The target is an acyl-CoA dehydrogenase family protein from Gammaproteobacteria.

Target sequence: MNKLSKMEFASQDKAVDLDALCQEIRERACAGEFDNQAYVSQDIIEKLKKIGVYRALVPKRFGGEEWSPRQFCGLIETLSKADGSVGWVASFGMSPAYLGSLPEETLKELYQNGPDVVFAGGIFPPQP

Starting nanobody, numbered sequentially along the chain: EVQLVESGGGLVQAGGSLRLSCVASGITGEPILQAWYRQPPGNERDWVATILKSNTNYADSVKGRFTVSRDNAKNTLYLQMNSLEPEDTATYYCWDFESNIWGQGTLVTVSS

Predicted structure:
Amino acid sequence: MNKLSKMEFASQDKAVDLDALCQEIRERACAGEFDNQAYVSQDIIEKLKKIGVYRALVPKRFGGEEWSPRQFCGLIETLSKADGSVGWVASFGMSPAYLGSLPEETLKELYQNGPDVVFAGGIFPPQP
Amino acid sequence: EVQLVESGGGLVQAGGSLRLSCVASGITGEPILQAWYRQPPGNERDWVATILKSNTNYADSVKGRFTVSRDNAKNTLYLQMNSLEPEDTATYYCWDFESNIWGQGTLVTVSS
Repeated sequence: MNKLSKMEFASQDKAVDLDALCQEIRERACAGEFDNQAYVSQDIIEKLKKIGVYRALVPKRFGGEEWSPRQFCGLIETLSKADGSVGWVASFGMSPAYLGSLPEETLKELYQNGPDVVFAGGIFPPQP
Repeated sequence: EVQLVESGGGLVQAGGSLRLSCVASGITGEPILQAWYRQPPGNERDWVATILKSNTNYADSVKGRFTVSRDNAKNTLYLQMNSLEPEDTATYYCWDFESNIWGQGTLVTVSS
């Protein structure tokens, strides 16, 4: 039984969006899109952002979902079953788990424009 | 792929200085937040310093002695460590927030 297929983000629509995204990823993986190195197209990355991958671990006070790391690992397992390269790119959403020791003012500055900071444009994948 | 490689560690006498470097590859934009952590022998990994864009923050134990900086043209994060003390002995790691990638670490040993 896939625990992540039972997990819900803040709404039912996100749960449905995850299933649809995984199906799309499987189809594109079968067509060979991810076979050349571990890179993932920008439109898939935007879809990962839209379903909340990069805000899942962000504290609620900054607009995130405040998932446990265990919940997040379940999300990554589900995405990785659809395609390993996509799962790896999504795993970058784990970064907020390491912020607990930082000063609160640093966190406020980091998230001043919202919770989806991980993809400000400096992160893999390779250029098309 | 994204990789971080630390260098510059070594053995230094108390009162001495070292500069650590962390070279990033595979990152294609300006990093938002990068940090130095350290793991003293037999202990957990502790935060040392953070650079968020141009703003720097330091753990109280290193404030005034350590300076973090970044050269974006070289994709390199630096930690200048002055007035080193034996309690600064640790493996030092750089960390990139956006990618959640850690380097393999560079050992700093401060002898009395």

All structures and effects on binding reported here come from computation, not experiment.

## Trial 1: S99R

S99R, in the binder's CDR3, ranks better than the start and becomes the best design so far. The starting design has no reliable placement on the target, whereas this variant has one, with R99 grazing target F92, S95 and the G121–I123 loop segment. Arginine's longer reach may help, although such light contacts do not fully explain the gain.

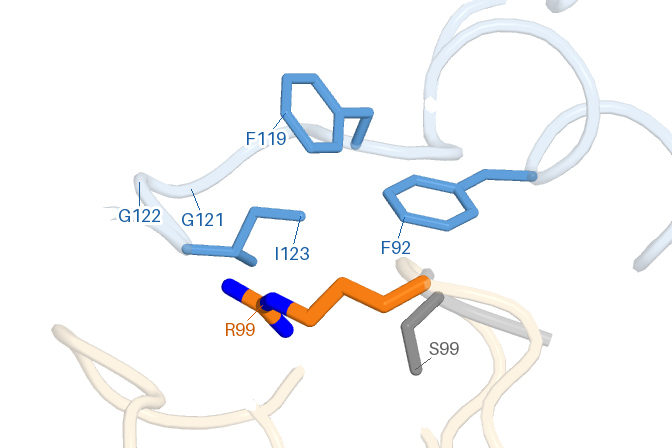
S99R near target F92, F119 and G121–I123, with the old side chain in gray, the new one in orange and target residues in blue. Dashes in these pictures mark polar contacts in a single prediction; the description keeps to bonds found in a majority of the models.

## Trial 2: R99H

R99H ranks about level with the best design so far, so R99 stays. Histidine trades arginine's diffuse contacts for packing against target F92. Binder W47 also gains contact with target P103, while binder T50 leaves target L102. A full positive charge therefore seems unnecessary at position 99.

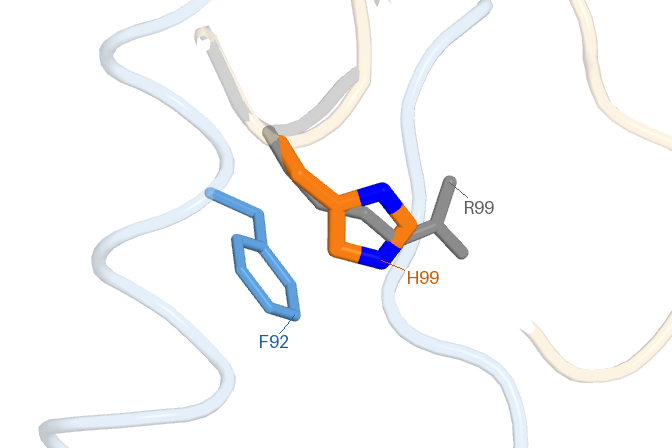
R99H beside target F92, with the old binder laid onto the new pose.

## Trial 3: F97W+R99F

The CDR3 pair F97W+R99F ranks better and is carried forward. Binder F97 made a hydrogen bond to target S95 through its own backbone. W97 instead bonds to the backbone of S95, while keeping contact with target L99, L110, V117 and V118. Binder F99 rests against target F92 and I123, nonpolar neighbors that plausibly suit an aromatic ring.

The pose also shifts: binder N57 gains a hydrogen bond to target E109, and binder Y37 switches its bond from the backbone of target Y98 to S101. Neither edit can take the credit alone.

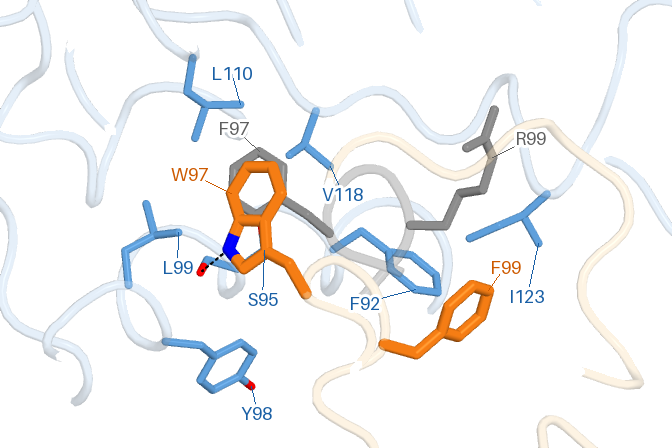
F97W+R99F among target F92, S95, L99, L110, V118 and I123.

## Trial 4: N55L+N57Q

With N55L+N57Q in CDR2, the design ranks far worse, and both edits are dropped. Binder N55 lay at the edge of target E109, and binder N57 formed hydrogen bonds to target T106 and E109. The variant has no dependable pose. Leucine removes a polar group near an acid and glutamine lengthens a bonding side chain, so either could be responsible.

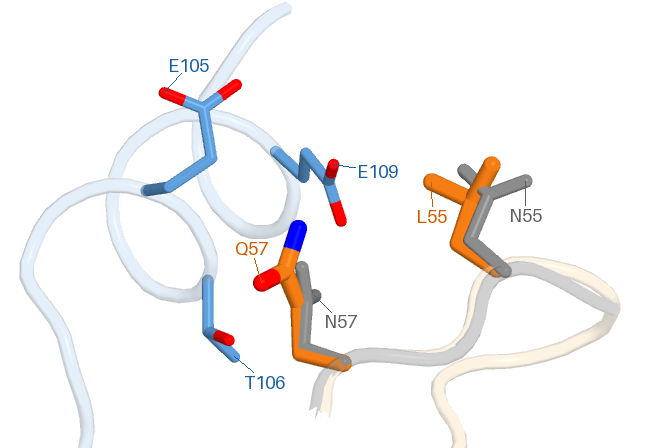
N55L+N57Q near target E105, T106 and E109, with the variant laid onto the earlier design's pose.

## Trial 5: T28I

T28I, in CDR1, leaves the ranking essentially unchanged and is not kept. Binder T28 formed a hydrogen bond to the backbone of target G122, whereas isoleucine, which has no hydroxyl, lies against target P125. The new nonpolar contact may offset the lost bond.

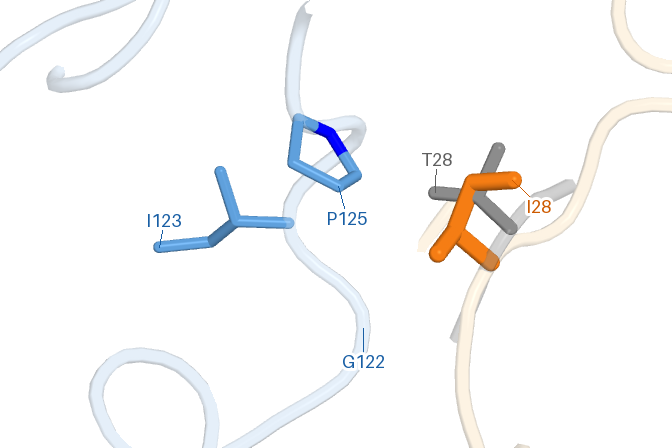
T28I beside target G122, I123 and P125.

## Trial 6: G29S+W95I

G29S+W95I, spanning CDR1 and CDR3, ranks worse and is set aside. Binder G29 shared a backbone hydrogen bond with target G122, and binder W95 lay against target Y98 and L102. Neither replacement keeps a stable contact. Binder W97 also loses its hold on target S95 and L110, and new contacts elsewhere, including W97 with target L102, evidently do not compensate. This trial alone cannot separate the two edits.

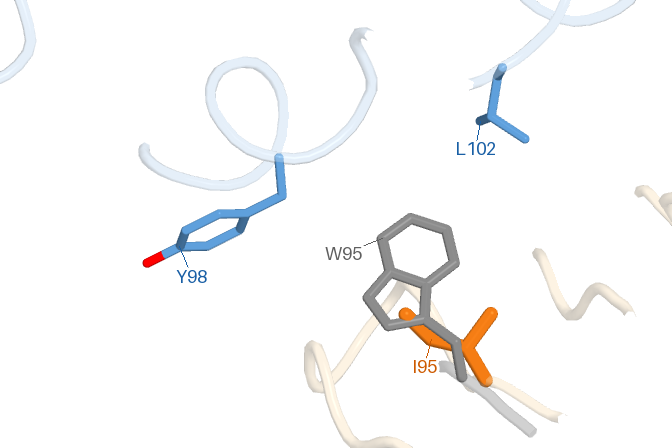
W95I beside target Y98 and L102.

## Trial 7: G29S

On its own, G29S ranks about the same as the best design so far, which retains glycine. Serine only brushes target G122, so the backbone bond at this position appears dispensable. That points to W95I as the main liability in trial 6, perhaps because isoleucine cannot cover the surface that tryptophan does.

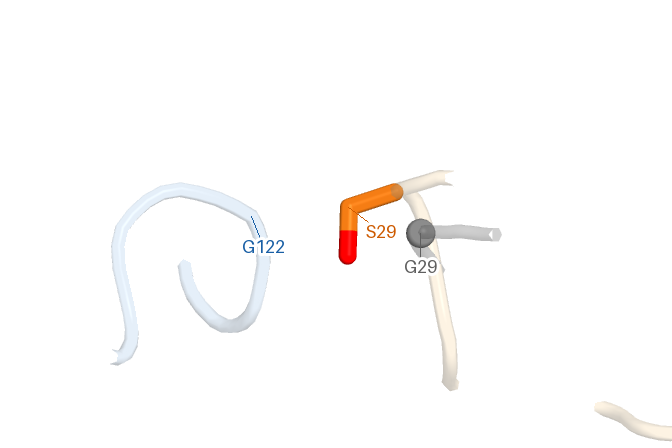
G29S beside target G122.

## Trial 8: L52W+W95F

A far worse ranking follows L52W+W95F, and neither edit is retained. Binder L52, in CDR2, sat against target E109 and L110, and binder W95 against target Y98 and L102. The variant cannot be placed with confidence. The bulkier residue at 52 may crowd the target helix, or the smaller ring at 95 may give too little support.

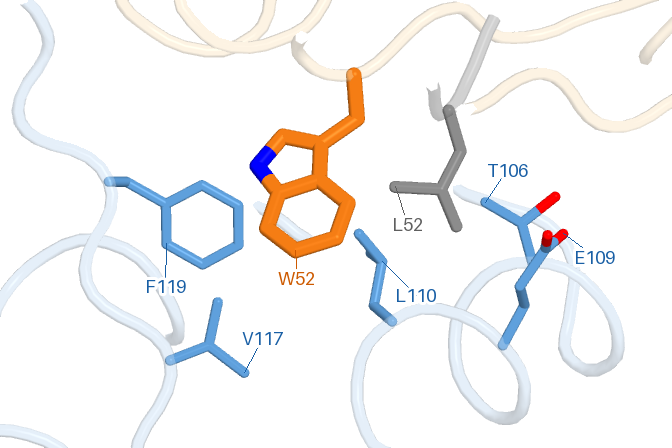
L52W near target T106, E109, L110, V117 and F119.

## Trial 9: N55L

N55L alone ranks far worse, so N55 stays. Although this binder asparagine made only glancing contact with target E109, replacing it leaves no reliable pose. The contact does not explain so large an effect; asparagine may support the CDR2 turn or suit the acidic surroundings better than leucine. N55L is enough to account for trial 4, leaving the effect of N57Q unknown.

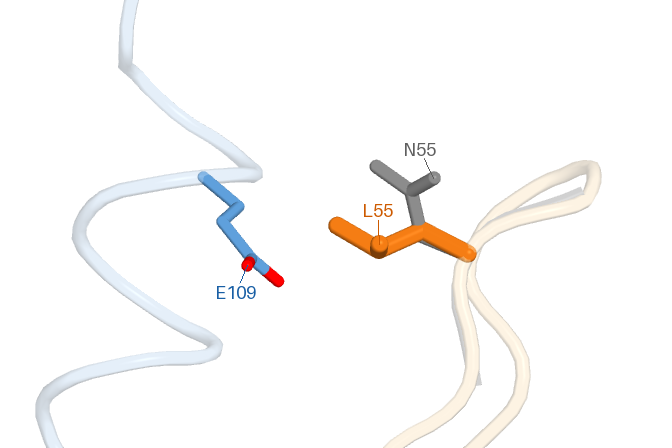
N55L beside target E109.

## Trial 10: E98T

E98T, in CDR3, ranks better and joins the best design so far. Binder E98 only skimmed target F92, S95, V118 and F119, while threonine settles against F92 and F119. Removing a charge from this aromatic patch is a likely benefit. Elsewhere, binder G26 gains a backbone hydrogen bond with target F124, and binder Y37 and W97 add packing with target S101 and P96, respectively.

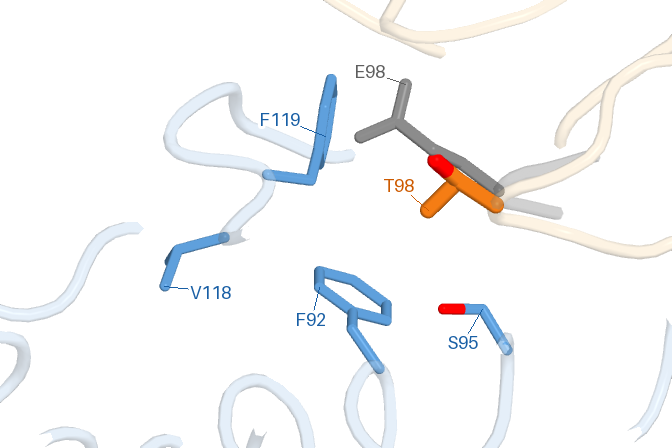
E98T among target F92, S95, V118 and F119.

## Trial 11: W97F+N100A

The design ranks worse with the CDR3 edits W97F+N100A, and both are discarded. Phenylalanine keeps much of the nonpolar contact of binder W97, but loses target P96 and Y98 and the bond to the backbone of target S95, bonding to S95 through its own backbone instead. Binder N100 lay against target Y98, whereas alanine contacts S95. CDR1 also loses contacts with target F119 and F124. The cost cannot be assigned to either edit.

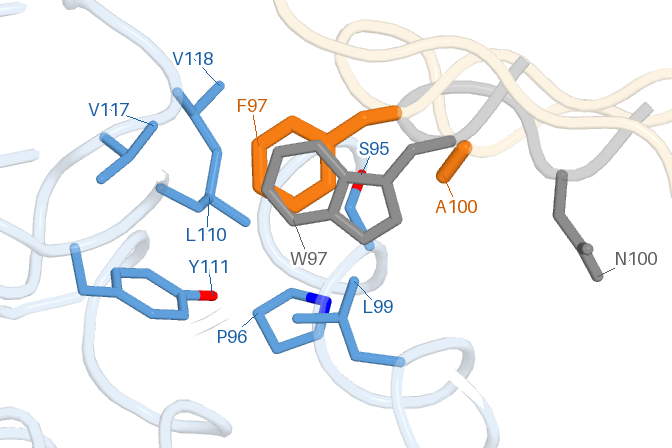
W97F+N100A near target S95, P96, L99, L110, V117 and V118.

## Trial 12: L33V+T98M

L33V+T98M ranks better, and both edits are carried forward. In CDR1, valine preserves leucine's contact with target T106. In CDR3, methionine keeps target F92 and F119 and adds S95, consistent with a flexible, nonpolar side chain fitting between aromatic rings.

Binder T50 and W95 gain contact with target T106 and S101, respectively. Binder Y37 moves its hydrogen bond to the backbone of S101, and binder W97 loses target P96. The individual contributions of the edits remain unresolved.

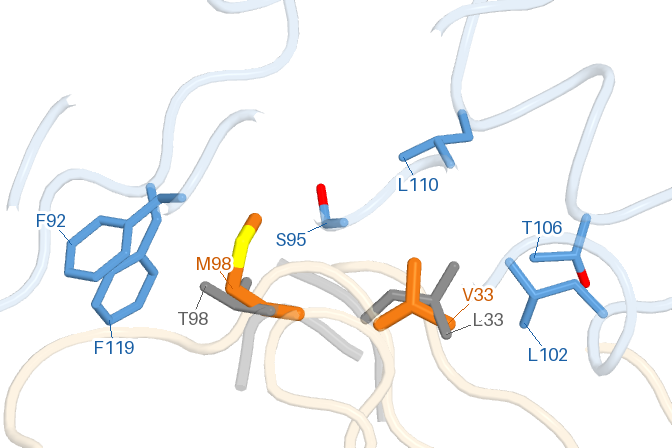
L33V+T98M among target F92, S95, L102, T106, L110 and F119.

## Trial 13: N57K

N57K, in CDR2, ranks far worse and is not adopted. Binder N57 formed hydrogen bonds to target T106 and E109, and with lysine no dependable pose emerges. A positive charge might seem suited to the nearby glutamates, but lysine probably cannot reproduce the bonding geometry of the short amide.

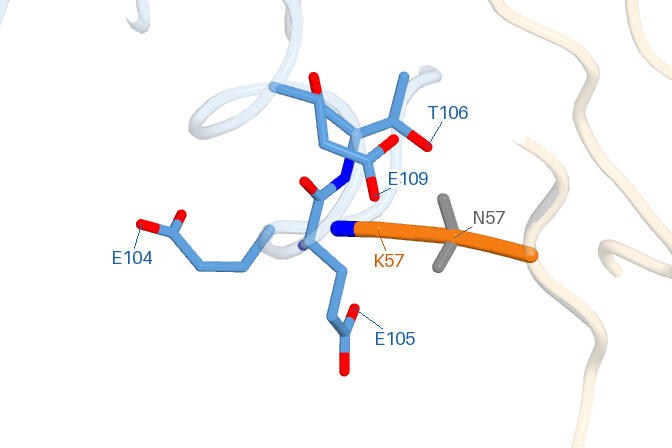
N57K near target E104, E105, T106 and E109, with the variant laid onto the earlier design's pose.

## Trial 14: W97F

Made alone, W97F ranks far worse, and tryptophan stays. Binder W97 bonded to the backbone of target S95 and nestled among target Y98, L99, L102, L110 and V117. The variant has no reliable placement. Phenylalanine is smaller and lacks the indole NH, which may explain the loss. Earlier designs with F97 did hold a pose, so the severity appears to depend on the surrounding sequence.

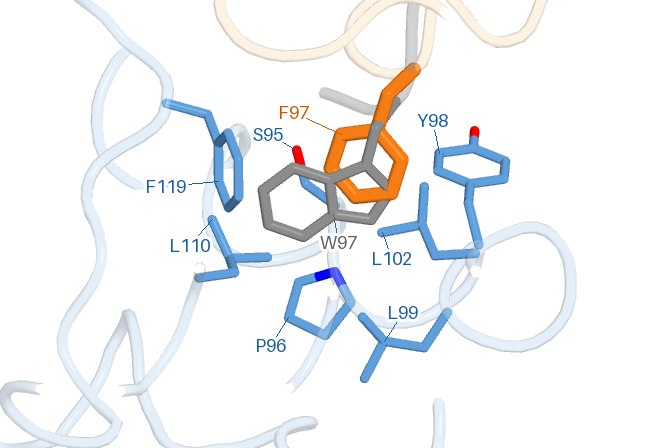
W97F among target S95, Y98, L99, L102, L110 and F119.

## Trial 15: P31L

The CDR1 edit P31L ranks far worse and is dropped. Binder P31 made only slight contact with target F119, yet the leucine variant cannot be confidently positioned. That contact explains little; proline's rigid backbone may instead hold CDR1 in a useful shape.

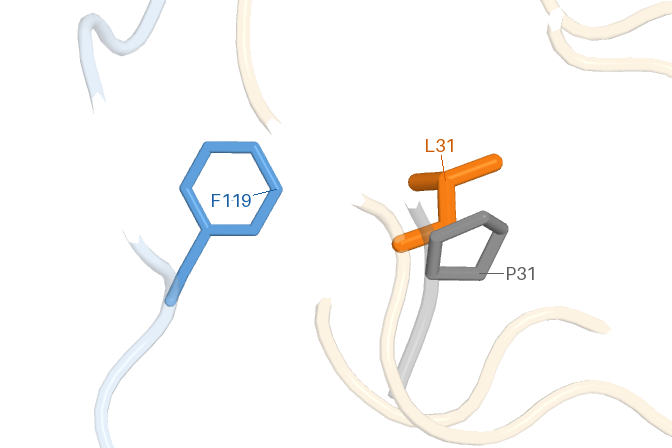
P31L beside target F119.

## Trial 16: G26T

G26T, also in CDR1, makes no real difference to the ranking, so G26 remains. Glycine and threonine both lightly touch target G122, I123 and F124. This edge of the interface appears to have room for a small side chain without rewarding it.

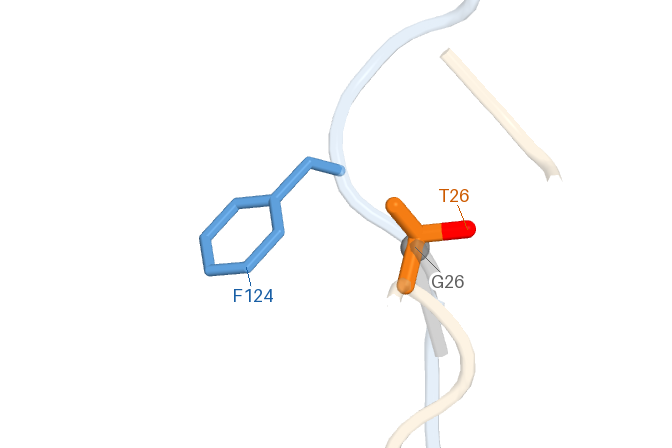
G26T beside target F124.

## Trial 17: W97Q

With W97Q the design ranks far worse, and W97 is again retained. The variant has no trustworthy pose. Glutamine could in principle donate a hydrogen bond to the backbone of target S95, but it offers little nonpolar surface for target L99, L102, L110 and V117. Together with W97F, this suggests that the site favors both tryptophan's bulk and its hydrogen-bond donor.

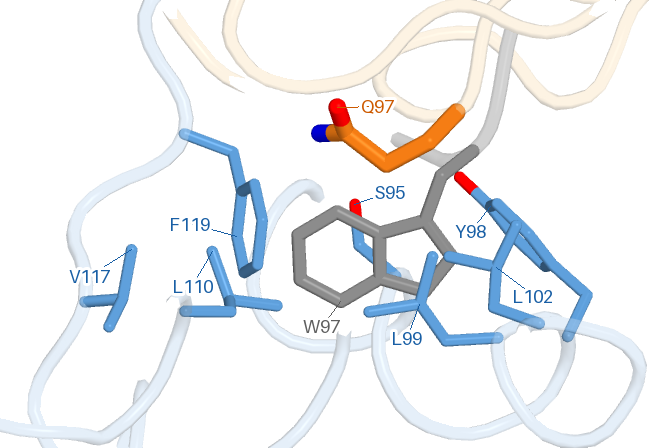
W97Q among target S95, Y98, L99, L102, L110, V117 and F119.

## Trial 18: G26D+W95G

G26D+W95G ranks far worse and is not kept. Binder G26 bordered target G122–F124, and binder W95 lay against target S101 and L102. No reliable pose remains. Losing the entire tryptophan side chain is a plausible cause, in line with the other variants at 95, but the added charge at 26 may also contribute.

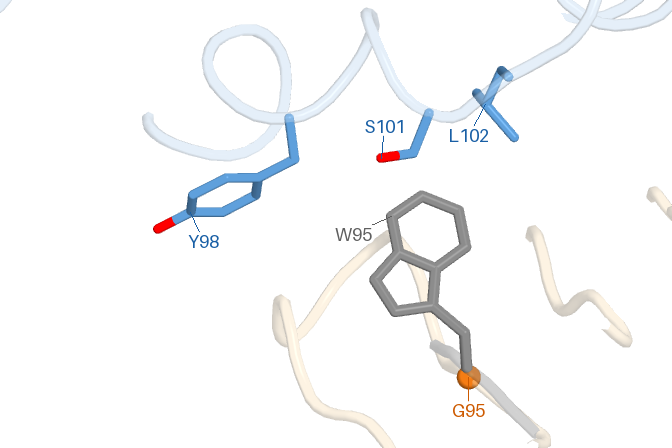
W95G near target Y98, S101 and L102, with the variant laid onto the earlier design's pose.

## What the predictions favor

The best design overall comes from trial 12 and differs from the start by L33V+F97W+E98M+S99F. It ranks far better than the start, with moderate confidence in its predicted interface.

Final sequence: EVQLVESGGGLVQAGGSLRLSCVASGITGEPIVQAWYRQPPGNERDWVATILKSNTNYADSVKGRFTVSRDNAKNTLYLQMNSLEPEDTATYYCWDWMFNIWGQGTLVTVSS

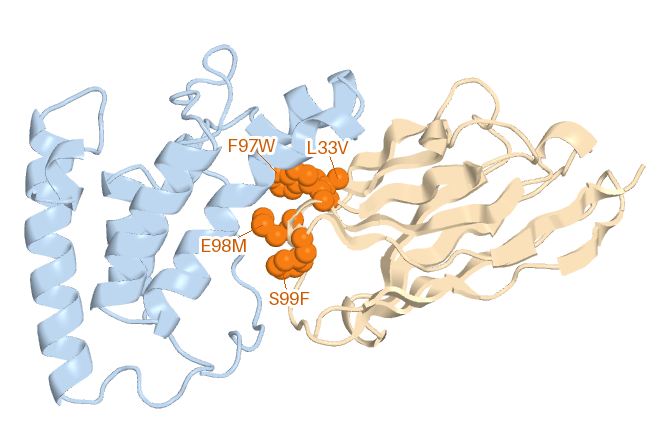
The whole final complex, with the target in pale blue, the binder in pale orange and side chains that differ from the start as orange spheres.

The predictions favor a largely nonpolar CDR3. Binder W97 is central, bonding to the backbone of target S95 while contacting target Y98, L99, L102, L110 and V117. The aromatic patch at target F92 and F119 suits uncharged side chains, here binder M98 and F99, with F99 also reaching target I123. Binder W95 covers target S101 and L102, although the evidence for it comes from paired edits.

At target T106 and E109, short polar side chains are favored: binder N57 forms hydrogen bonds to both, and binder N55 lies against E109. Binder V33, T50 and L52 add packing along this helix, while framework Y37 and W47 meet target S101 and P103. In CDR1, binder T28 bonds to target G122 and binder I32 contacts target V117 and F119. Positions 26, 28 and 29 each tolerate the single edit tried there, without gain.

The predictions argue against smaller residues at binder positions 95 and 97, glutamate at 98, leucine at 31 or 55, and lysine at 57. Light contact does not make a position free to change, as binder P31 and N55 show.